# Shaping a minibinder against an archaeal methyltransferase

The surface this binder covers is a stretch of β-sheet, rich in aromatic and aliphatic side chains, bordered by helices and loops and dotted with arginines and lysines. It belongs to the target, an archaeal ubiquinone biosynthesis O-methyltransferase. The 63-residue minibinder lays its first helix across this surface and pairs its third strand with a target strand through backbone hydrogen bonds. Every structure and binding effect here comes from computation, not measurement.

Target sequence: MVLQNGWPKYWERAEQGGNYYGKHGANSDLEINILNITKKDILLDIGCANGAILTDIRKKTGAIGYGIDISPIPLKLNKDKKLKLKVADMEKTGYPGNTFTKVISRGVFEHTPRTEKVFLELNRIMKRGGLAFITVPNKISFFHLTKNFKMIIRTWDLGYERSFSKKEIDVVLKKTGFKLERYYIIPHSQVSNIFNWGDNQLNKINKNYFGFFIYFTARKIKDVA

Starting binder: MTRKEEAKLIVELYLKDQFGVDDFPDVKLKSVKRLGPNEYEYIFSFNGYNITLIQIRSDDDED

Modelled complex:
């Protein structure tokens, strides 16, 4: 949510001393464990913001992280000068091929209709056998180009949505030289009910976050160039 | 880490991302139900509500 709407104003407020995600650090236990990060890894965080996750990983494992973000503002907030951060587009990172053993990409895929192109760039810059942890915090945005998108929203069915989303991800990953390994779905609508209990007197439709969130790991199994 | 611990961390990340809190209240595993050969349904409790997570594994995943 913090990275959806109002992105430029969010970071402008953060640059002026306001609150922002990662201002006081971050906890990277999930990333370290799901990717088995050690000091031997060469790590890239795509959408790294101020680098808080990378700093926590470095402190816990000794791995020195690389990070890219399309916006220069969050990079200016970075206080850990041991990180290697730069402004770059995830479709064209500028890194040498076969560089990274681990990749983190949290919440950035919702902004690009060119998902296959991003995974081709990931394939290029990752070492074979490398592992990526990717989150899609609004599946609707990720898959809205499919003709089934509106039908899914109107006739939502957890089992159908689960199977359809995995199949779409499998297709993209296989085309780009990856194997899907871990895969998780959280239906979004159930969580909105948890936090709307005191605020449900108004337009629930206007506050609904339709869709589901996807968390997965993808292993590079072959070069595709 | 175990598949249960991993699922709990995923739910905690989801709650942090959705609600912008830096501290996670205690998220407790309520049940795990096998839905198919490599498919599991986890239900966690958080603040009196249930949160459903669906986990799909490859054949070579470990417990």
């Amino acid at each position: 949510m913090v990275l959806q709407n109002g992105w430029p104003k969010y970071w402008e407020r953060a640059e002026q001393g306001g609150n922002y995600y990662g201002k006081h650090g971050a906890n990277s236990d999930l990333e370290i464990n799901i990717l088995n990060i050690t000091k031997k890894d060469i790590l890239l965080d795509i959408g790294c913001a101020n680098g808080a996750i990378l700093t926590d990983i470095r402190k816990k494992t000794g791995a020195i992280g690389y990070g890219i973000d399309i916006s220069p503002i969050p990079l200016k907030l970075n206080k850990d000068k041991k990180l290697k951060l730069k402004v770059a587009d995830m479709e064209k990172t500028g890194y040498p091929g076969n560089t990274f053993t681990k990749v983190i990409s949290r919440g950035v895929f919702e902004h690009t209709p060119r998902t296959e192109k991003v995974f081709l760039e990931l394939n290029r810059i990752m070492k074979r056998g490398g592992l990526a942890f990717i989150t899609v915090p609004n599946k609707i945005s990720f898959f809205h180009l499919t003709k089934n998108f509106k039908m899914i929203i109107r006739t939502w069915d957890l089992g159908y949505e689960r199977s359809f989303s995995k199949k779409e991800i499998d297709v993209v990953l296989k085309k780009t030289g990856f194997k899907l390994e871990r895969y998780y779905i959280i239906p979004h609508s159930q969580v909105s009910n948890i936090f709307n209990w005191g605020d449900n007197q108004l337009n629930k439709i206007n506050k609904n976050y339709f869709g589901f969130f996807i968390y997965f790991t993808a292993r590079k199994i072959k070069d595709v160039a | 880490m175990t598949r249960k611990e991993e699922a709990k961390l995923i739910v905690e990340l989801y709650l942090k991302d959705q609600f912008g809190v830096d501290d996670f209240p205690d998220v407790k595993l309520k049940s795990v139900k096998r839905l198919g050969p490599n498919e599991y349904e986890y239900i966690f409790s958080f603040n009196g509500y249930n949160i459903t997570l669906i986990q799909i594994r490859s054949d070579d995943d470990e417990d």

Each mutant is made from, and compared with, the reference: the best design so far, initially the starting binder. All replacements are in the binder.

## Q55Y

Q55, on the binder's third strand, rests against target Y184 and hydrogen-bonds to it. How does a tyrosine fare in its place?

Result: Predicted binding is reduced. Y55 contacts target R182 and Y184, but the hydrogen bond disappears and the binder moves, loosening its N-terminal contacts. The ring may be too bulky for the original arrangement.

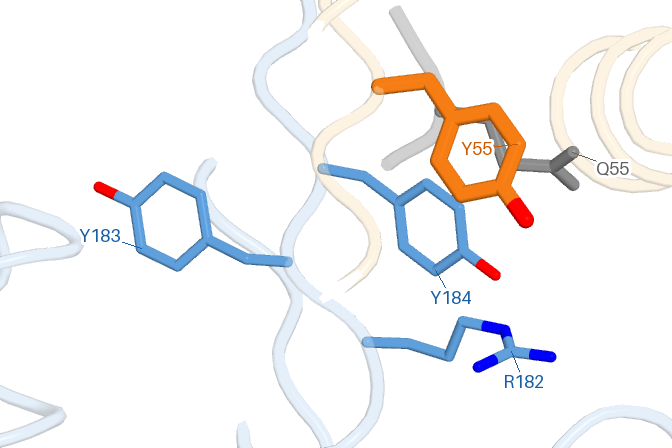
Q55Y beside target R182, Y183 and Y184, with the old side chain gray, the new one orange and target residues blue. Throughout, dashed lines are the polar contacts of just the one model drawn; some don't hold up in repeat predictions, and the text doesn't count them.

## Y49L, L53A, Q55Y and I56Q

Along the same strand, Y49 touches target I194, L53 meets target Y184 and I186, Q55 bonds to target Y184, and I56 lies against target R162, K166 and Y183. What happens when all four change?

Result: Predicted binding is greatly reduced, and the binder cannot be placed reliably. Lost hydrophobic bulk at 53 and 56 may compound the cost of Q55Y.

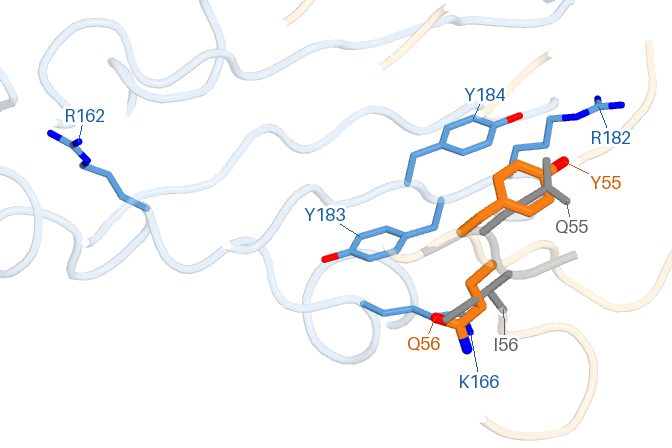
I56Q and Q55Y near target R162, K166, Y183 and Y184.

## I10V

I10, in the binder's first helix, nestles among target L30, F133, Y184 and Y215. Does removing one carbon matter?

Result: Predicted binding is essentially unchanged, and the reference keeps isoleucine. Of those partners V10 retains only Y184, but the binder resettles, bringing its L9 to target N33 and its N47 to target W197. These contacts may offset the losses.

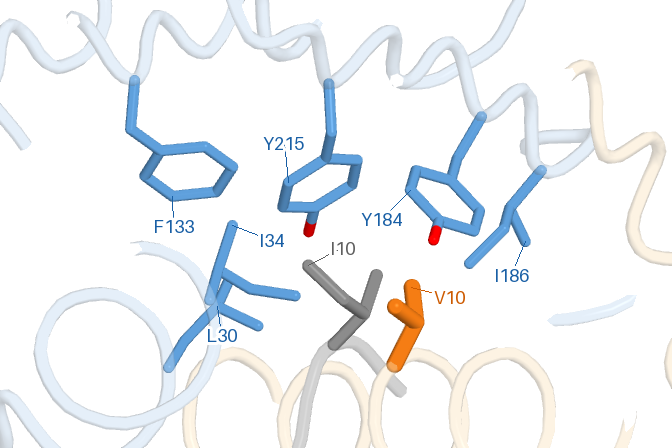
I10V among target L30, F133, Y184 and Y215.

## E6L, Q18A, F19Y and D61Q

In the helix, E6 touches target I34, forms a salt bridge with target R182 and hydrogen-bonds to target Y184. Q18 meets target F213, and F19 meets target V191 and F195. In the tail, D61 grazes target E181 and R182. What does this combination do?

Result: Predicted binding is improved, and this mutant becomes the reference. L6 lies against target I34 and R182, A18 still reaches target F213, and Q61 has no lasting partner. Y19 hydrogen-bonds to the backbone of target V191 and contacts target I194 and F195. Nonpolar packing at 6 or the hydroxyl at 19 could help, but no replacement can be credited alone.

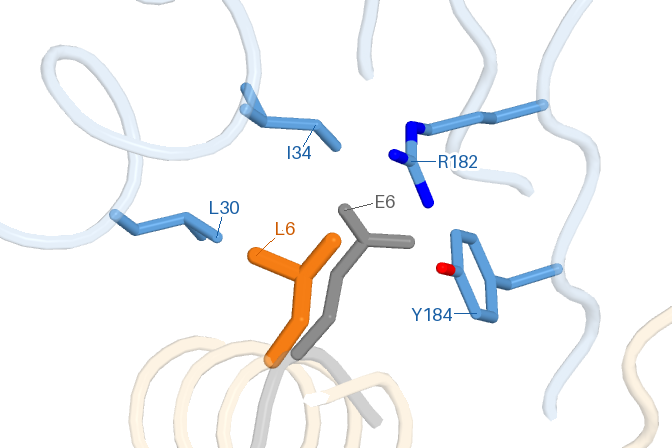
E6L beside target L30, I34, R182 and Y184.

## M1S, A18F, E39Q and L53A

Binder M1 touches target N33, A18 meets target F213, and L53 covers target Y184 and I186. E39, on the binder's second strand, forms a salt bridge with target R162. How does the interface respond to replacing them?

Result: This mutant has reduced predicted binding. F18 reaches target H188 and V191, but S1 disengages, Q39 cannot form the salt bridge, and A53 keeps only target I186. The losses plausibly outweigh anything the new ring adds.

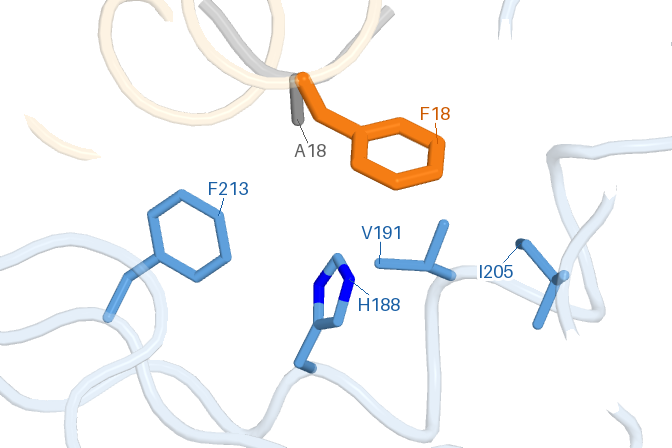
A18F near target H188, V191 and F213.

## Y49N

In the current reference, Y49 leans from the third strand onto target W197. What follows from exchanging its ring for a small amide?

Result: The replacement improves predicted binding and is carried forward in the new reference. N49 contacts target I194, and binder Y14 regains a hydrogen bond to target H188 that the previous reference had lost. Removing the ring may let this end of the interface settle more comfortably.

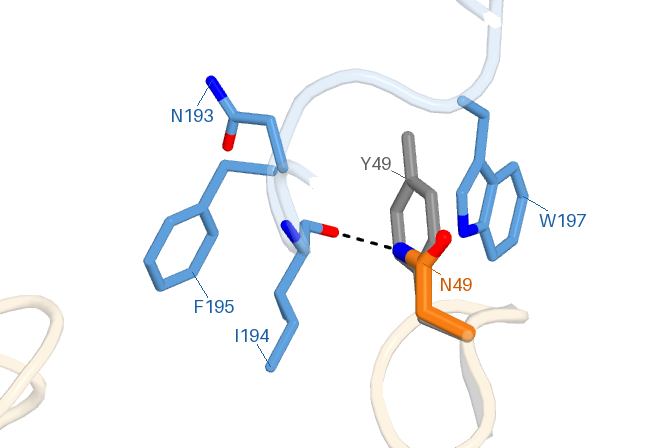
Y49N beside target N193, I194, F195 and W197.

## L9Q

Binder L9, in the helix, lies against target D29 and L30. Does a polar side chain suit this spot?

Result: Predicted binding stays about the same, so leucine remains. Q9 still touches target L30 and hydrogen-bonds to target N33, apparently an even trade in a partly polar neighborhood.

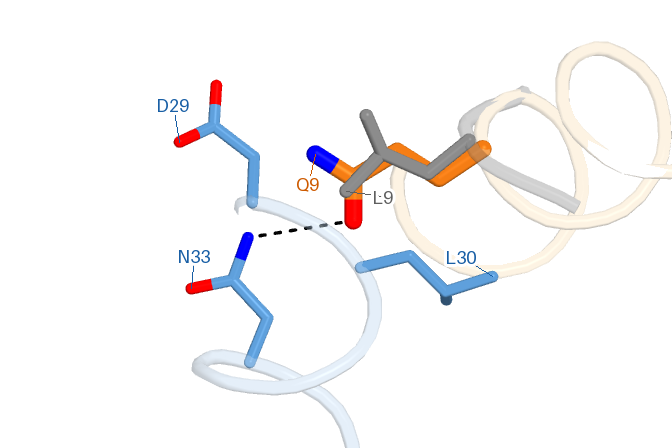
L9Q beside target D29, L30 and N33.

## R57Y

Just beyond the third strand, binder R57 only brushes target K166. What does an aromatic side chain do here?

Result: Predicted binding is reduced. Y57 settles on target R182, while binder L6 loses its contact with that arginine. Competition for R182 is possible, but hydrogen bonds also appear elsewhere, so the contacts do not clearly explain the decline.

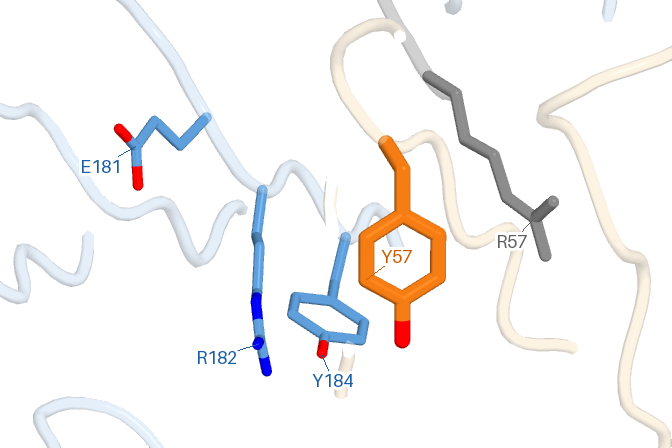
R57Y near target E181, R182 and Y184.

## I56E

Binder I56 lies against target R162, K166 and Y183, and pairs with the backbone of Y183. How does a negative charge fare beside two positive ones?

Result: The mutant shows reduced predicted binding. E56 forms a salt bridge with target R162 and keeps the other contacts, including the backbone bond. The charge pair probably fails to repay the cost of stripping water from glutamate and giving up isoleucine's nonpolar surface.

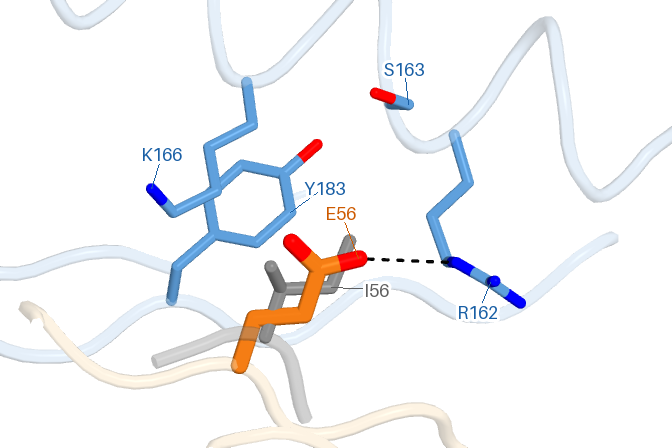
I56E among target R162, S163, K166 and Y183.

## V11L, Y14V, F24Y and E62Y

In the helix, V11 grazes target I186, while Y14 contacts target I186, H188 and F213, hydrogen-bonding to the histidine. In the loops, F24 meets target N27 and E62 skims target K179. What comes of redistributing this bulk?

Result: Predicted binding is sharply reduced. The binder repositions, with L11 and V14 both against target Y184. Y62 bonds to target E181, but Y24 has no stable partner and binder L6 leaves target I34 and R182. Losing the Y14 ring is a plausible, though unisolated, cause.

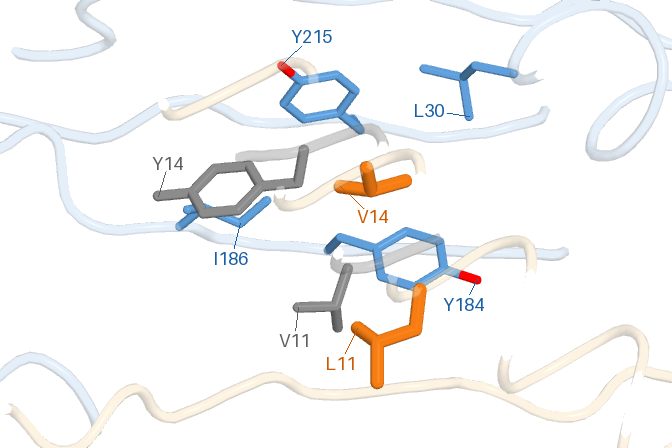
Y14V and V11L near target Y184, I186 and Y215, with the old binder laid onto the new pose.

## A18I, N49S, L53K and S58A

Binder A18 touches target F213, N49 meets target I194, L53 covers target Y184 and I186, and S58 lightly contacts target K166 and L180. How do these replacements play out together?

Result: Predicted binding is greatly reduced, with no dependable bound arrangement. L53K is a natural suspect because it puts a charge on a hydrophobic patch, although the others may contribute.

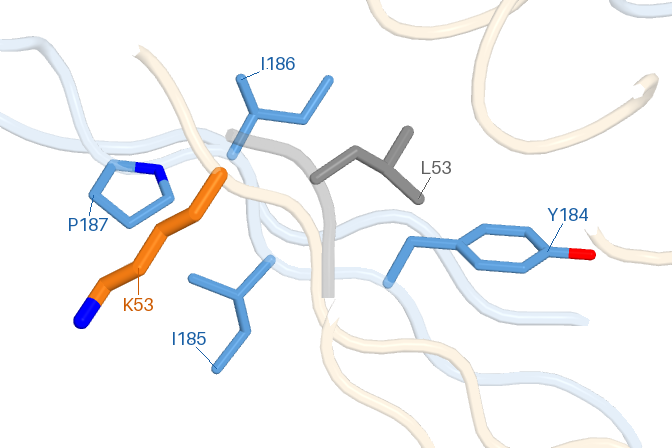
L53K beside target Y184, I185, I186 and P187.

## D60E

D60, in the binder's tail, forms a salt bridge with target K179. Does lengthening the acid make a difference?

Result: Predicted binding is effectively unchanged, and D60 stays. E60 makes no persistent contact, suggesting that this peripheral salt bridge contributes little.

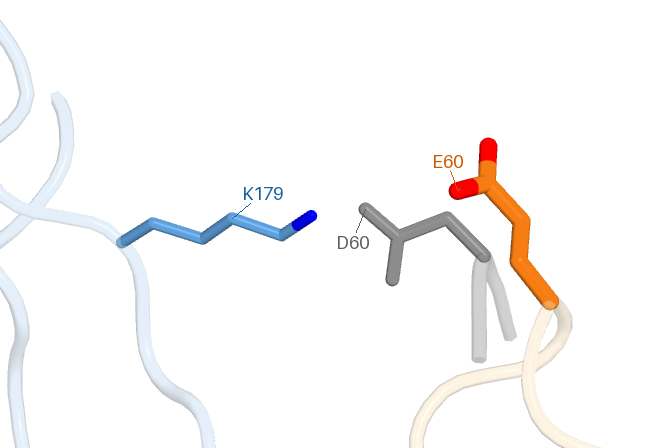
D60E near target K179.

## I10K

In the reference, binder I10 sits among target L30, Y184 and Y215. What happens with the longer, charged lysine?

Result: A large reduction in predicted binding follows, and no trustworthy complex emerges. Since valine was tolerated earlier, the likely problem is burying a charge among nonpolar and aromatic side chains.

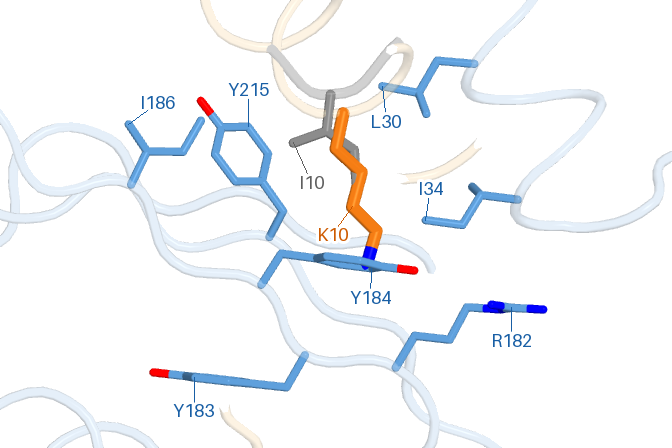
I10K among target L30, Y184 and Y215, with the mutant laid onto the reference pose.

## L9F, A18W, F24Y and I54L

Binder L9 contacts target D29 and L30, A18 meets target F213, and F24 meets target N27. On the third strand, I54 touches target R162 and I185, pairing with the latter's backbone. What do bulkier side chains and an altered branch point bring?

Result: Predicted binding is strongly reduced. F9 keeps its partners and W18 adds target P137, while Y24 nearly leaves target N27. L54 retains the backbone bond but loses packing against target I185. Crowding or leucine's weaker strand preference may matter, but these modest contact changes hardly explain so large a drop.

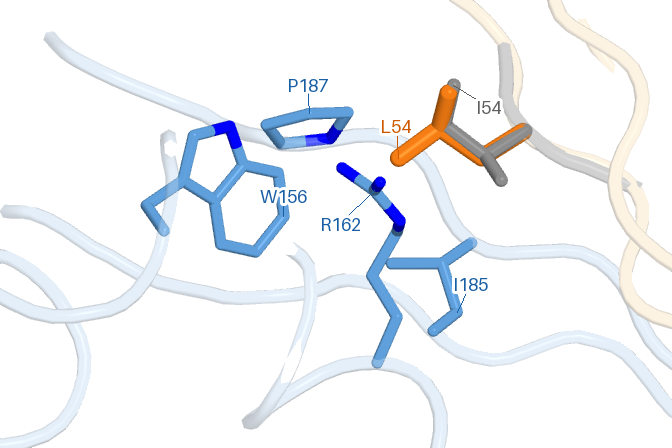
I54L near target W156, R162, I185 and P187.

## L9N, Y19W, G48M and L53I

Binder L9 rests on target D29 and L30, Y19 on target H188, I194 and F195, and L53 on target Y184 and I186. G48, in a binder loop, has no regular partner. Where does changing all four lead?

Result: It leads to greatly reduced predicted binding and an uncertain placement. Tryptophan may crowd the target loop, and asparagine is a poor helix former, but the individual effects cannot be separated.

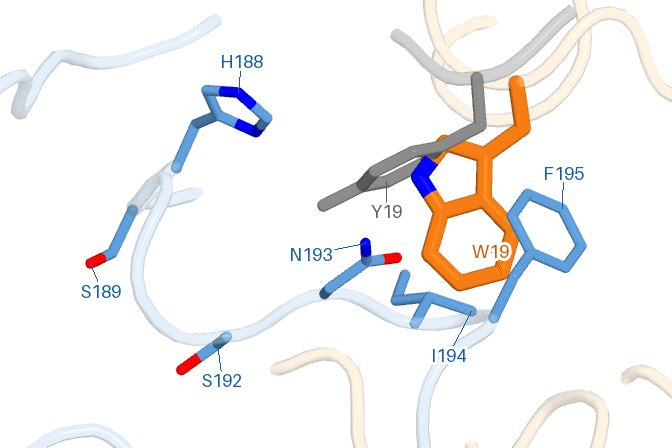
Y19W near target H188, I194 and F195, with the mutant laid onto the reference pose.

## I10R, D17E, L53I and I54W

In the helix, I10 faces target L30, Y184 and Y215, and D17 forms a salt bridge with target R106. On the strand, L53 meets target Y184 and I186, and I54 meets target R162 and I185. What is the effect of altering both elements?

Result: Predicted binding is severely reduced, leaving no reliable structure to inspect. Arginine at 10 probably shares lysine's difficulty, so this mutant says little about the other replacements.

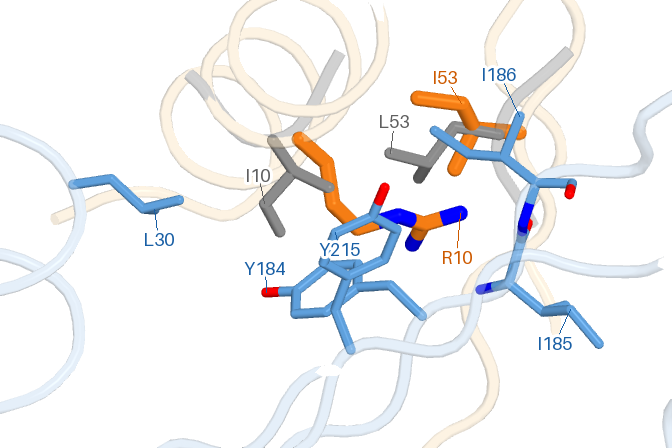
I10R and L53I near target L30, Y184, I186 and Y215, with the mutant laid onto the reference pose.

## L9Q, D26E, N47P and N49H

Binder L9 touches target D29 and L30, and N49 touches target I194. In the binder's loops, N47 grazes that same isoleucine and D26 has no consistent partner. How does this set fare?

Result: Predicted binding is greatly reduced. Q9 again bonds to target N33, E26 stays unengaged, P47 skims target W197, and H49 meets target N193 and W197. Binder Y14 loses its bond to target H188. Since L9Q alone is neutral, proline's rigidity or the return of a ring at 49 seems the likelier cause.

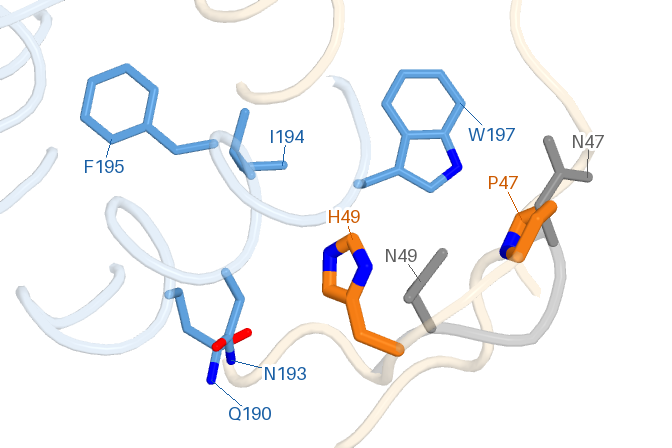
N49H and N47P near target N193, I194 and W197.

## N49T

Binder N49 sits against target I194. How does threonine, also small and polar, compare?

Result: Predicted binding is about unchanged, and the reference keeps asparagine. T49 has no sustained target contact, which suggests that Y49N helps more by removing tyrosine than by adding a particular interaction.

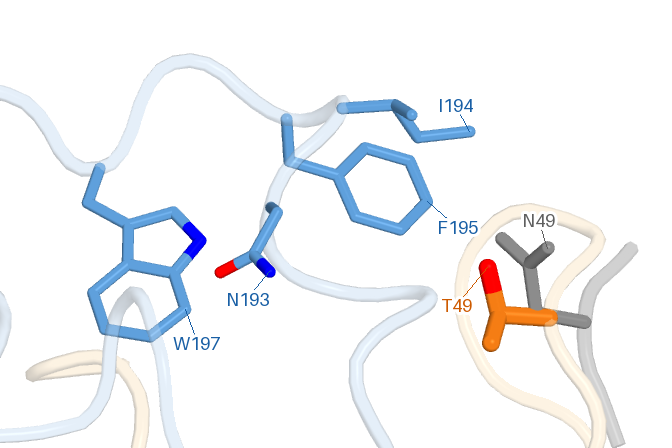
N49T beside target N193, I194, F195 and W197.

## The resulting design and its interface

The best design overall carries E6L, Q18A, F19Y, Y49N and D61Q. Its predicted binding is greatly improved over the start, and its interface is modelled with confidence.

Final binder: MTRKELAKLIVELYLKDAYGVDDFPDVKLKSVKRLGPNEYEYIFSFNGNNITLIQIRSDDQED

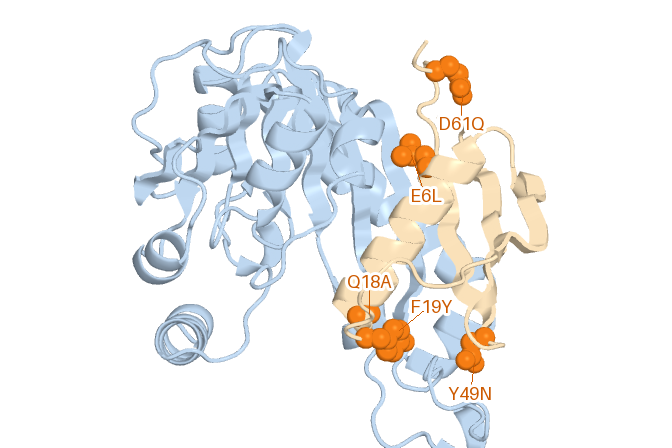
The whole final complex, with the target pale blue, the binder pale orange and side chains that differ from the start as orange spheres.

The predictions favor a helix that turns a hydrophobic face toward the target's sheet. Binder position 10, facing target L30, Y184 and Y215, needs a nonpolar side chain such as isoleucine or valine. Around it, the best design has leucines at 6 and 13, alanine at 18, and tyrosines at 14 and 19 beside target H188. Binder D17 and E39 pair with target R106 and R162, respectively. These surrounding positions were changed only in combinations, so their individual importance is less certain.

On the third strand, the predictions favor backbone pairing with target Y183 and I185, supported by aliphatic side chains at binder positions 53, 54 and 56, with the clearest evidence at 56. They also favor glutamine over tyrosine at 55 and a small polar residue at 49. Elsewhere, position 9 tolerates glutamine and position 60 glutamate.

The predictions argue against charge at binder positions 10 and 56, and probably 53, and against tyrosine at 49, 55 or 57. On this surface, a new salt bridge or ring contact is not expected to help if it disturbs the hydrophobic fit of helix and strand.